# Building a nanobody interface on an N-acetyltransferase, step by step

The target is an N-acetyltransferase from an Acholeplasmataceae bacterium, and the binder is a nanobody. Residues are numbered sequentially along each chain.

Target sequence: MIKIQHQMISYELDEKVVGFITFPLIKDGVVNINQTFTHTSHRGKGIAKELMDALYIHLKENNLKAVLNCSYAVKYFERYEEKKDVLA

Starting binder sequence: EVQLLESGGGLVQPGGSLRLSCAASGRILRIYHMAWFRQAPGKERELVSEINEDGSTYYADSVKGRFTISRDNSKNTLYLQMNSLKPEDTAVYYCNAKIWSDGLLWNYWGQGTLVTVSS

The two are predicted to dock like this:
Amino acid sequence: MIKIQHQMISYELDEKVVGFITFPLIKDGVVNINQTFTHTSHRGKGIAKELMDALYIHLKENNLKAVLNCSYAVKYFERYEEKKDVLA
Amino acid sequence: EVQLLESGGGLVQPGGSLRLSCAASGRILRIYHMAWFRQAPGKERELVSEINEDGSTYYADSVKGRFTISRDNSKNTLYLQMNSLKPEDTAVYYCNAKIWSDGLLWNYWGQGTLVTVSS
Repeated sequence: MIKIQHQMISYELDEKVVGFITFPLIKDGVVNINQTFTHTSHRGKGIAKELMDALYIHLKENNLKAVLNCSYAVKYFERYEEKKDVLA
Repeated sequence: EVQLLESGGGLVQPGGSLRLSCAASGRILRIYHMAWFRQAPGKERELVSEINEDGSTYYADSVKGRFTISRDNSKNTLYLQMNSLKPEDTAVYYCNAKIWSDGLLWNYWGQGTLVTVSS
């Protein structure tokens, strides 16, 4: 299950956290996507993509823009160029 | 076994202050995220404040300017300084943390501490 808080989005299986992305606000309307984590037991299963897809929707719904400071996020938006509308 | 232990709740008059603590104990390698939630009678649990590993913080609009979250990584302890308390702040306050222990990342909850703001 994906849980969205204000500075973190996490993929949780019961009490186990198998992935997360942090996106703290750095100024009004702009977040910094600055940390990604996927547990080694769940790598290659698309968890990081599911988290970024959900984060993209969250940013759109809340009128937020993002800067990118982690390698996964950079690669994600390079691959899905149509989603660059949320980049600051 | 990791445990979160909250303290600092109690009865206080409107306008007063309380400081909540949440001590994490056990085999803790790393704490990625900590938060305070609260649940008032008849309401759903709500996020009050959160703090990321890098120190970035968030506050709900209802507490912004009155509450301050902080963490002491050397003591694995989360704090909530609550100033200018209002009757609307009456709730059970829960500590939440995402903690790496024994090769896994788990979502831990404390048992809660009651804060009552009443004249």

No laboratory measurements went into this account; the structures and the binding outcomes alike are computational predictions.

## The end of CDR3, beside E15

The first step applied N107→I to the starting design, the first baseline, and it was predicted to disfavor binding strongly. N107 lies near the end of the binder's CDR3, where its backbone hydrogen-bonded with the backbone of target E15. With isoleucine, the model could not place the binder with confidence, so no new contacts can be read. The lost bond did not involve the asparagine side chain, so the contacts alone do not explain the result. Swapping a polar side chain for a greasy one may have unsettled this stretch. The baseline stayed unchanged.

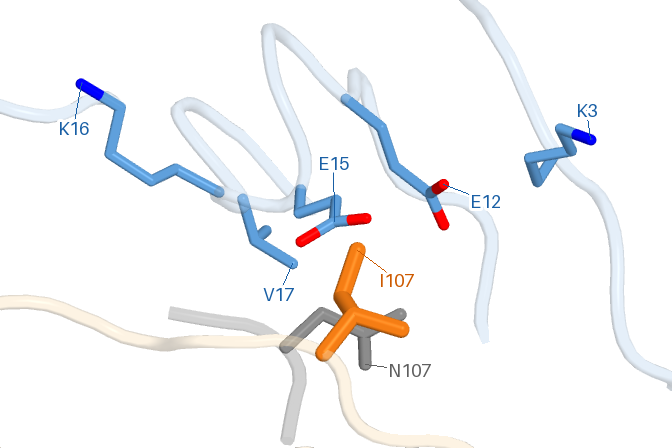
Close-up of N107→I, with the old side chain in gray, the new one in orange and target residues K3, E12, E15, K16 and V17 in blue. Throughout, dashed lines are the polar contacts of just the one model drawn; a bond that most other predictions lack is treated as absent in the text.

## CDR1 over F20

Y32→M, within the binding region of CDR1, was predicted to disfavor binding to the target, by a plain margin. In the baseline, binder Y32 rested against target F20. The methionine kept that contact and added one with target M8, while binder L104 picked up target K16. Meanwhile, CDR2 lost three contacts: N52 against Q7, D54's hydrogen bond to N34, and the bond from T57's backbone to Q7. Those losses probably outweighed the extra greasy contact. Y32 was retained.

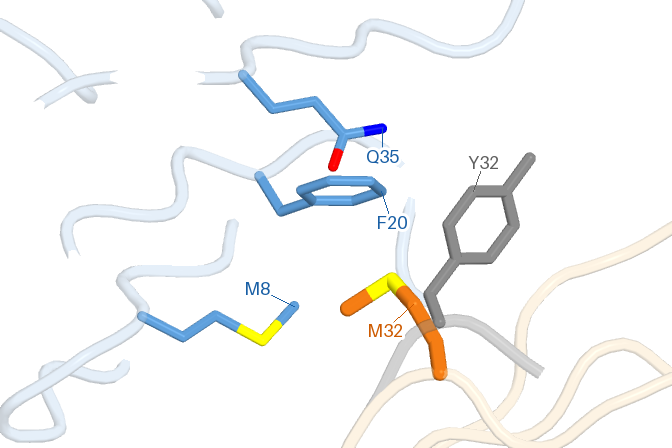
Close-up of Y32→M with target residues M8, F20 and Q35.

## CDR2 along the Q7 loop and N34

The next step was N52→K, and predicted binding with it worsened greatly. Binder N52 sits in CDR2, where it lay against target Q7. Lysine is longer and positively charged, and it lacks asparagine's amide group, which may be why it did not suit this spot. The model gave no trustworthy placement for the variant, so where the lysine would go is unknown. The baseline kept N52.

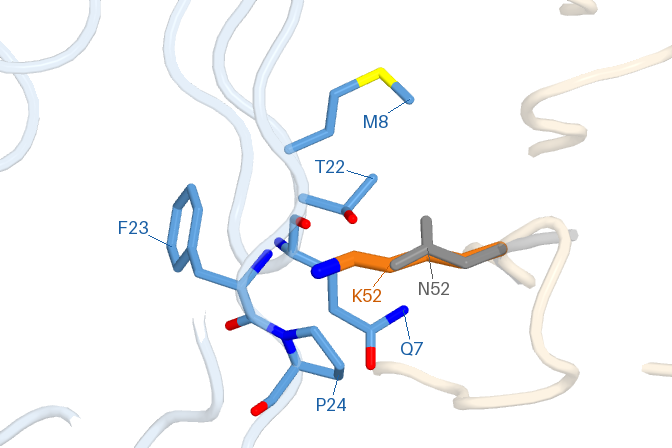
Close-up of N52→K, the variant laid onto the earlier design's pose, with target residues Q7, M8, T22, F23 and P24.

Predicted affinity after D54→F stood far below that of the baseline. The aspartate, also in CDR2, had hydrogen-bonded to target N34. Phenylalanine is bulky and nonpolar and cannot replace that bond through its side chain, a likely part of the penalty. Here too the predicted complex was too uncertain to reveal new contacts. D54 remained in the baseline.

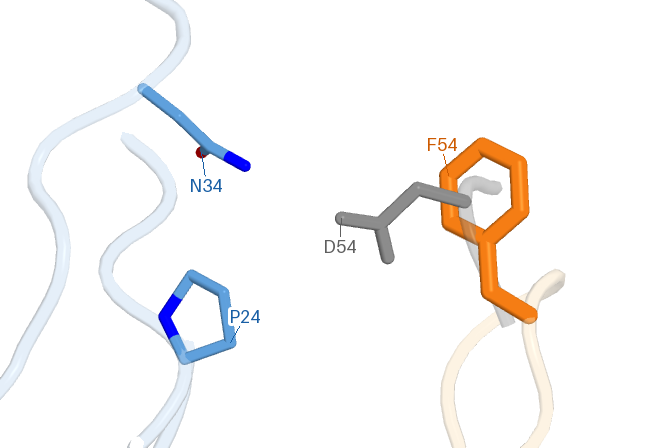
Close-up of D54→F with target residues P24 and N34.

Against the target, the Y58→T variant was predicted to perform much worse than the baseline. Binder Y58, towards the end of CDR2, hydrogen-bonded to target H6 and lay across H6 and Q7. Threonine can still form hydrogen bonds, but it is much smaller and has no aromatic ring, so it probably could not cover the same surface. No reliable arrangement of the complex emerged, and the tyrosine stayed.

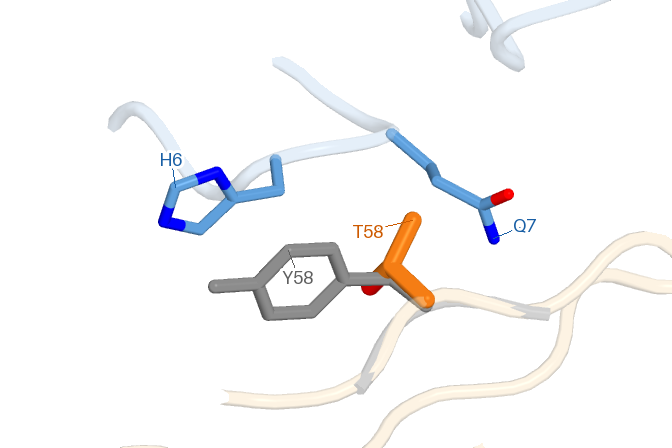
Close-up of Y58→T, the variant laid onto the earlier design's pose, with target residues H6 and Q7.

Applied to the same baseline, E50→Q was predicted to disfavor binding strongly. At the start of CDR2, binder E50 hydrogen-bonded to the side chain of target Q5 and to the backbone of H6 and Q7, and it also lay against Q7. Glutamine is nearly the same size and still polar, but it carries no negative charge. That lost charge is the plainest candidate for the cause, although the model's doubtful placement leaves the new contacts unseen. E50 was kept.

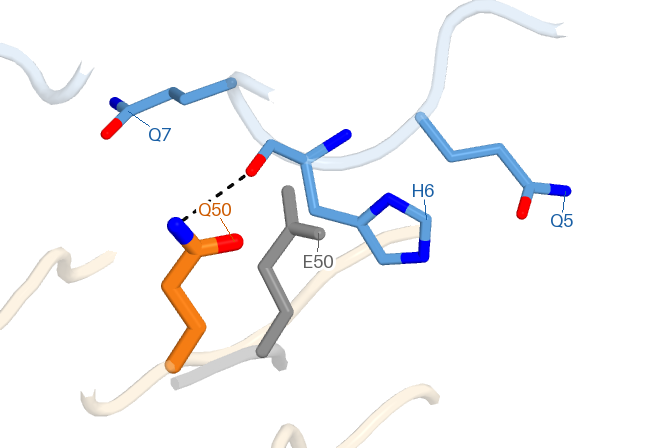
Close-up of E50→Q with target residues Q5, H6 and Q7.

## CDR1 beside M8

H33→Y, within the binding region of CDR1, was predicted to favor binding to the target, by a plain margin. Both the old histidine and the new tyrosine rested against target M8. Elsewhere, binder N52 gained a hydrogen bond to Q7, while E50 lost its bond to Q5 and T57 lost its backbone bond to Q7. The contact changes therefore point both ways. Tyrosine's larger aromatic ring may simply cover methionine better. This replacement was carried forward, making Y33 part of the baseline.

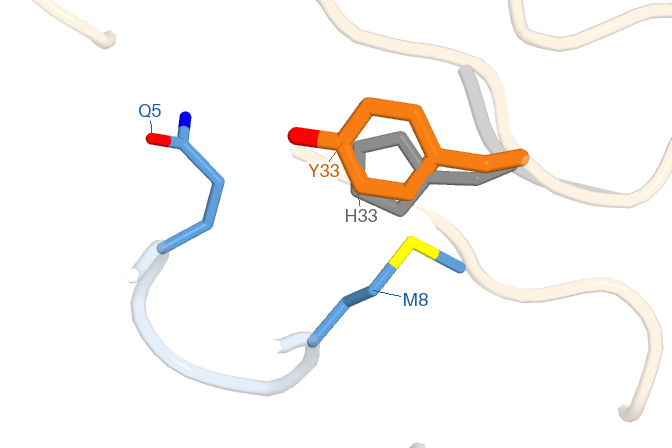
Close-up of H33→Y with target residues Q5 and M8.

## The end of CDR2, near H6 and Q7

Y58→T was then tried on the baseline carrying Y33, and predicted binding with it worsened greatly. Binder Y58 still hydrogen-bonded to target H6 and lay against H6 and Q7, so the same surface was at stake. As before, threonine's small, non-aromatic side chain seems a poor substitute, and the model could not settle on a pose. The new tyrosine at 33 did not make this replacement tolerable, and Y58 stayed.

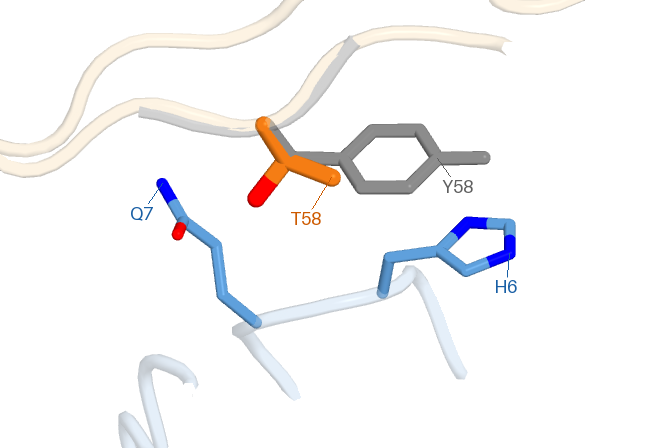
Close-up of Y58→T, the variant laid onto the earlier design's pose, with target residues H6 and Q7.

The next replacement at this position was Y58→R, and predicted affinity after it stood far below that of the baseline. Arginine is long enough to reach across a surface and can hydrogen-bond, but it is charged and has no aromatic ring. Since threonine had also failed here, the missing ring is a reasonable common explanation. The placement was again too uncertain to show what arginine would touch, and the baseline was not altered.

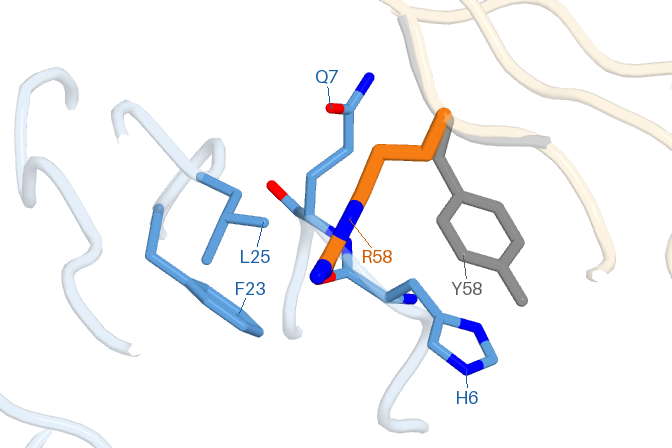
Close-up of Y58→R, the variant laid onto the earlier design's pose, with target residues H6, Q7, F23 and L25.

Against the target, the T57→I variant was predicted to perform better than the baseline, by a plain margin. Residue 57 sits next to Y58 in CDR2, and in this baseline its threonine made only marginal contact with target Q7. Isoleucine did no more than that, and no other contact changed. The contacts therefore do not explain the gain. I57 joined Y33 in the baseline.

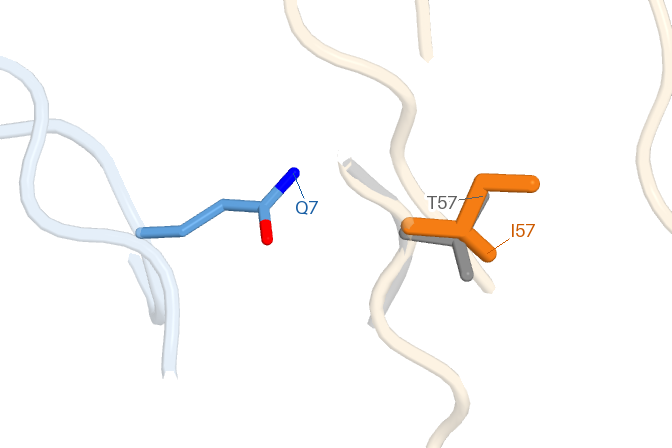
Close-up of T57→I with target residue Q7.

## CDR3 near H39

Applied to the baseline, L104→M was predicted to favor binding, again by a plain margin. Binder L104, in CDR3, had rested against target H39. Methionine held that contact and also lay along target K16. Its longer, unbranched side chain probably helped it touch both residues while staying nonpolar. M104 was carried forward alongside Y33 and I57.

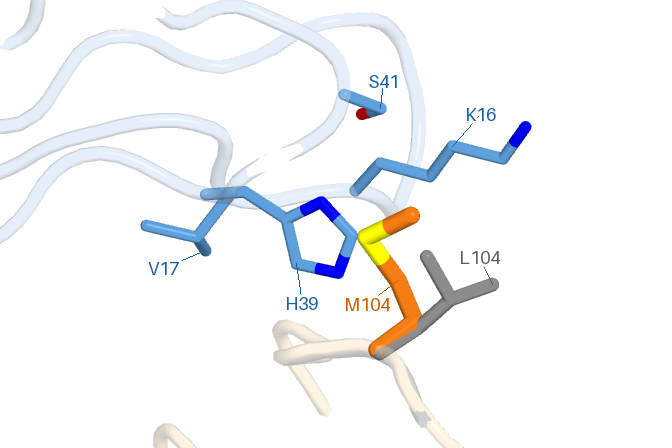
Close-up of L104→M with target residues K16, V17, H39 and S41.

## The middle of CDR2, opposite Q35 and Q7

E53→P, within the binding region of CDR2, was predicted to have a strongly unfavorable influence on binding to the target. Binder E53 had hydrogen-bonded to target Q35, and proline made no lasting contact with the target. Nearby, E50 lost its bond to the backbone of H6 and its contact with Q7, and the backbone of S56 lost its bond to Q7. Proline's side chain cannot hydrogen-bond, and its rigid ring may also have disturbed the loop. E53 stayed in place.

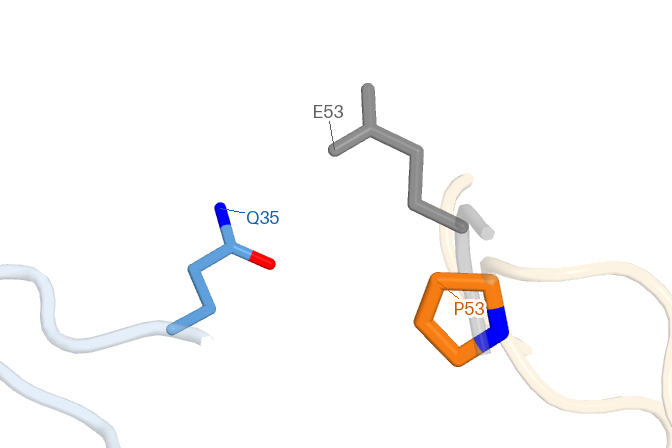
Close-up of E53→P with target residue Q35.

Y58→R was next tested in the baseline that now included I57 and M104, and predicted binding worsened greatly. This time the model showed the arginine still resting against target H6, as the tyrosine had. Around it, binder Y32 gained contact with M8, and Y33 moved from M8 to Q5, where it also hydrogen-bonded. E50, however, lost its bonds to the backbone of H6 and Q7, and that loss probably mattered more than the gains. The baseline kept Y58.

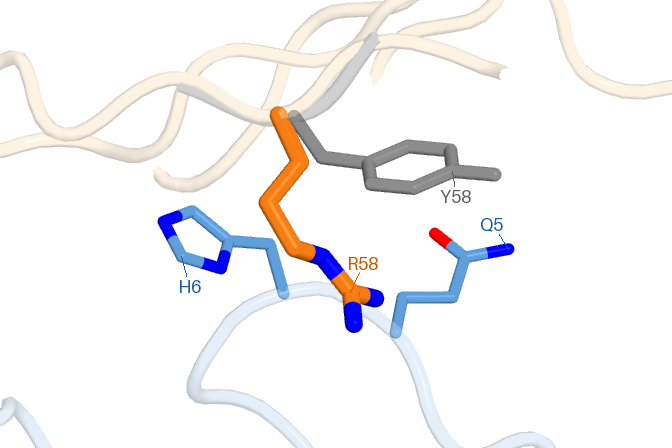
Close-up of Y58→R, the old binder laid onto the new pose, with target residues Q5 and H6.

Predicted affinity after N52→G stood far below that of the baseline. By now binder N52 hydrogen-bonded to both the side chain and the backbone of target Q7 and lay against it. Glycine, which has no side chain to do this work, scarcely met Q7. Y33 gained contact with Q5, but E53 lost its bond to Q35. Like lysine earlier, glycine lacks the amide group, which is the likeliest shared fault. N52 was retained.

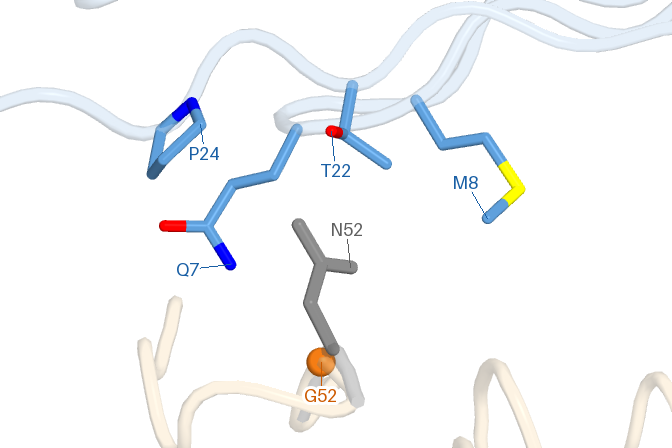
Close-up of N52→G with target residues Q7, M8, T22 and P24.

## The edge of CDR1, near Q35

Against the target, the R30→N variant was predicted to perform much worse than the baseline. Binder R30 only grazed target Q35, so there was little direct contact to lose. Asparagine is shorter and uncharged, but the contacts do not show why that should cost so much, and the model offered no dependable pose for the variant. The arginine stayed.

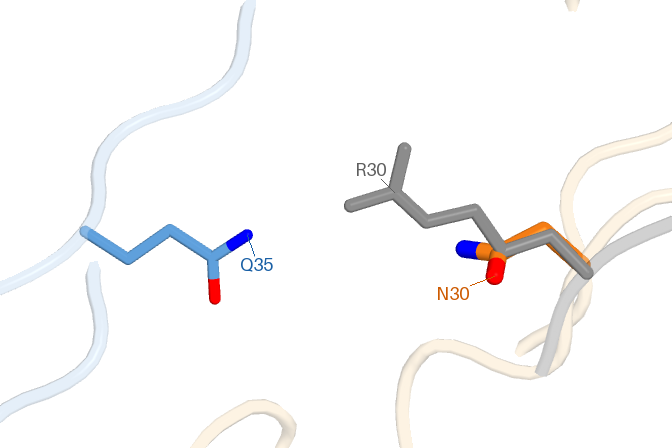
Close-up of R30→N, the variant laid onto the earlier design's pose, with target residue Q35.

## The start of CDR2, against H6 and Q7

Applied to the baseline with its three accepted replacements, E50→Q was predicted to disfavor binding strongly. Binder E50 no longer bonded to Q5, but it still held the backbone of target H6 and Q7 and lay against Q7. Glutamine again brought similar size without the negative charge, the probable reason it fell short, and again the complex could not be placed with confidence. E50 remained.

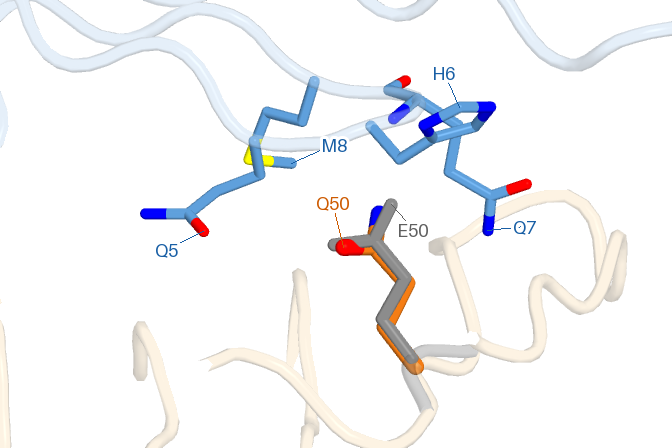
Close-up of E50→Q, the variant laid onto the earlier design's pose, with target residues Q5, H6, Q7 and M8.

## The assembled interface

The best design overall combined H33→Y, T57→I and L104→M. It was predicted to bind far better than the starting design, and its modelled interface was confident.

Final binder sequence: EVQLLESGGGLVQPGGSLRLSCAASGRILRIYYMAWFRQAPGKERELVSEINEDGSIYYADSVKGRFTISRDNSKNTLYLQMNSLKPEDTAVYYCNAKIWSDGMLWNYWGQGTLVTVSS

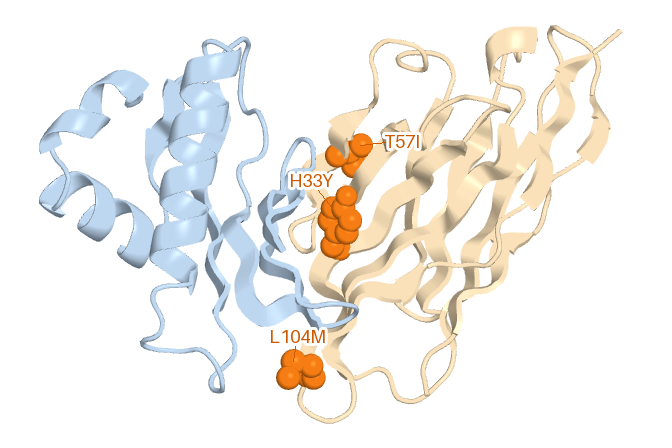
The whole final complex, with the target in pale blue, the binder in pale orange and the side chains that differ from the start as orange spheres.

## What this target wants from a binder

The predictions favor a polar CDR2 set against the target's Q5–Q7 loop. Position 50 calls for a negatively charged glutamate, since glutamine failed in two backgrounds. Position 52 favors asparagine, with both lysine and glycine to be avoided. Position 58 favors tyrosine: threonine and arginine each failed twice. Nearby, D54 and E53 face target N34 and Q35, and the predictions disfavor phenylalanine at the first and proline at the second.

In CDR1, the predictions favor aromatic tyrosine at 32 and 33, against the greasy surface of target F20 and M8. Arginine at 30 is also worth keeping, though its role is unclear. Isoleucine at 57 is favored over threonine, also without a clear contact-based reason.

In CDR3, a long, flexible, nonpolar side chain such as methionine suits position 104, between target K16 and H39. The predictions favor keeping N107 and avoiding isoleucine there. Around these, K98 forms a salt bridge with target E12, W100 and L105 cover nonpolar surface that includes target F37, and W106 lies over E15 and K16. Those four were never varied, so their importance is inferred from their contacts alone.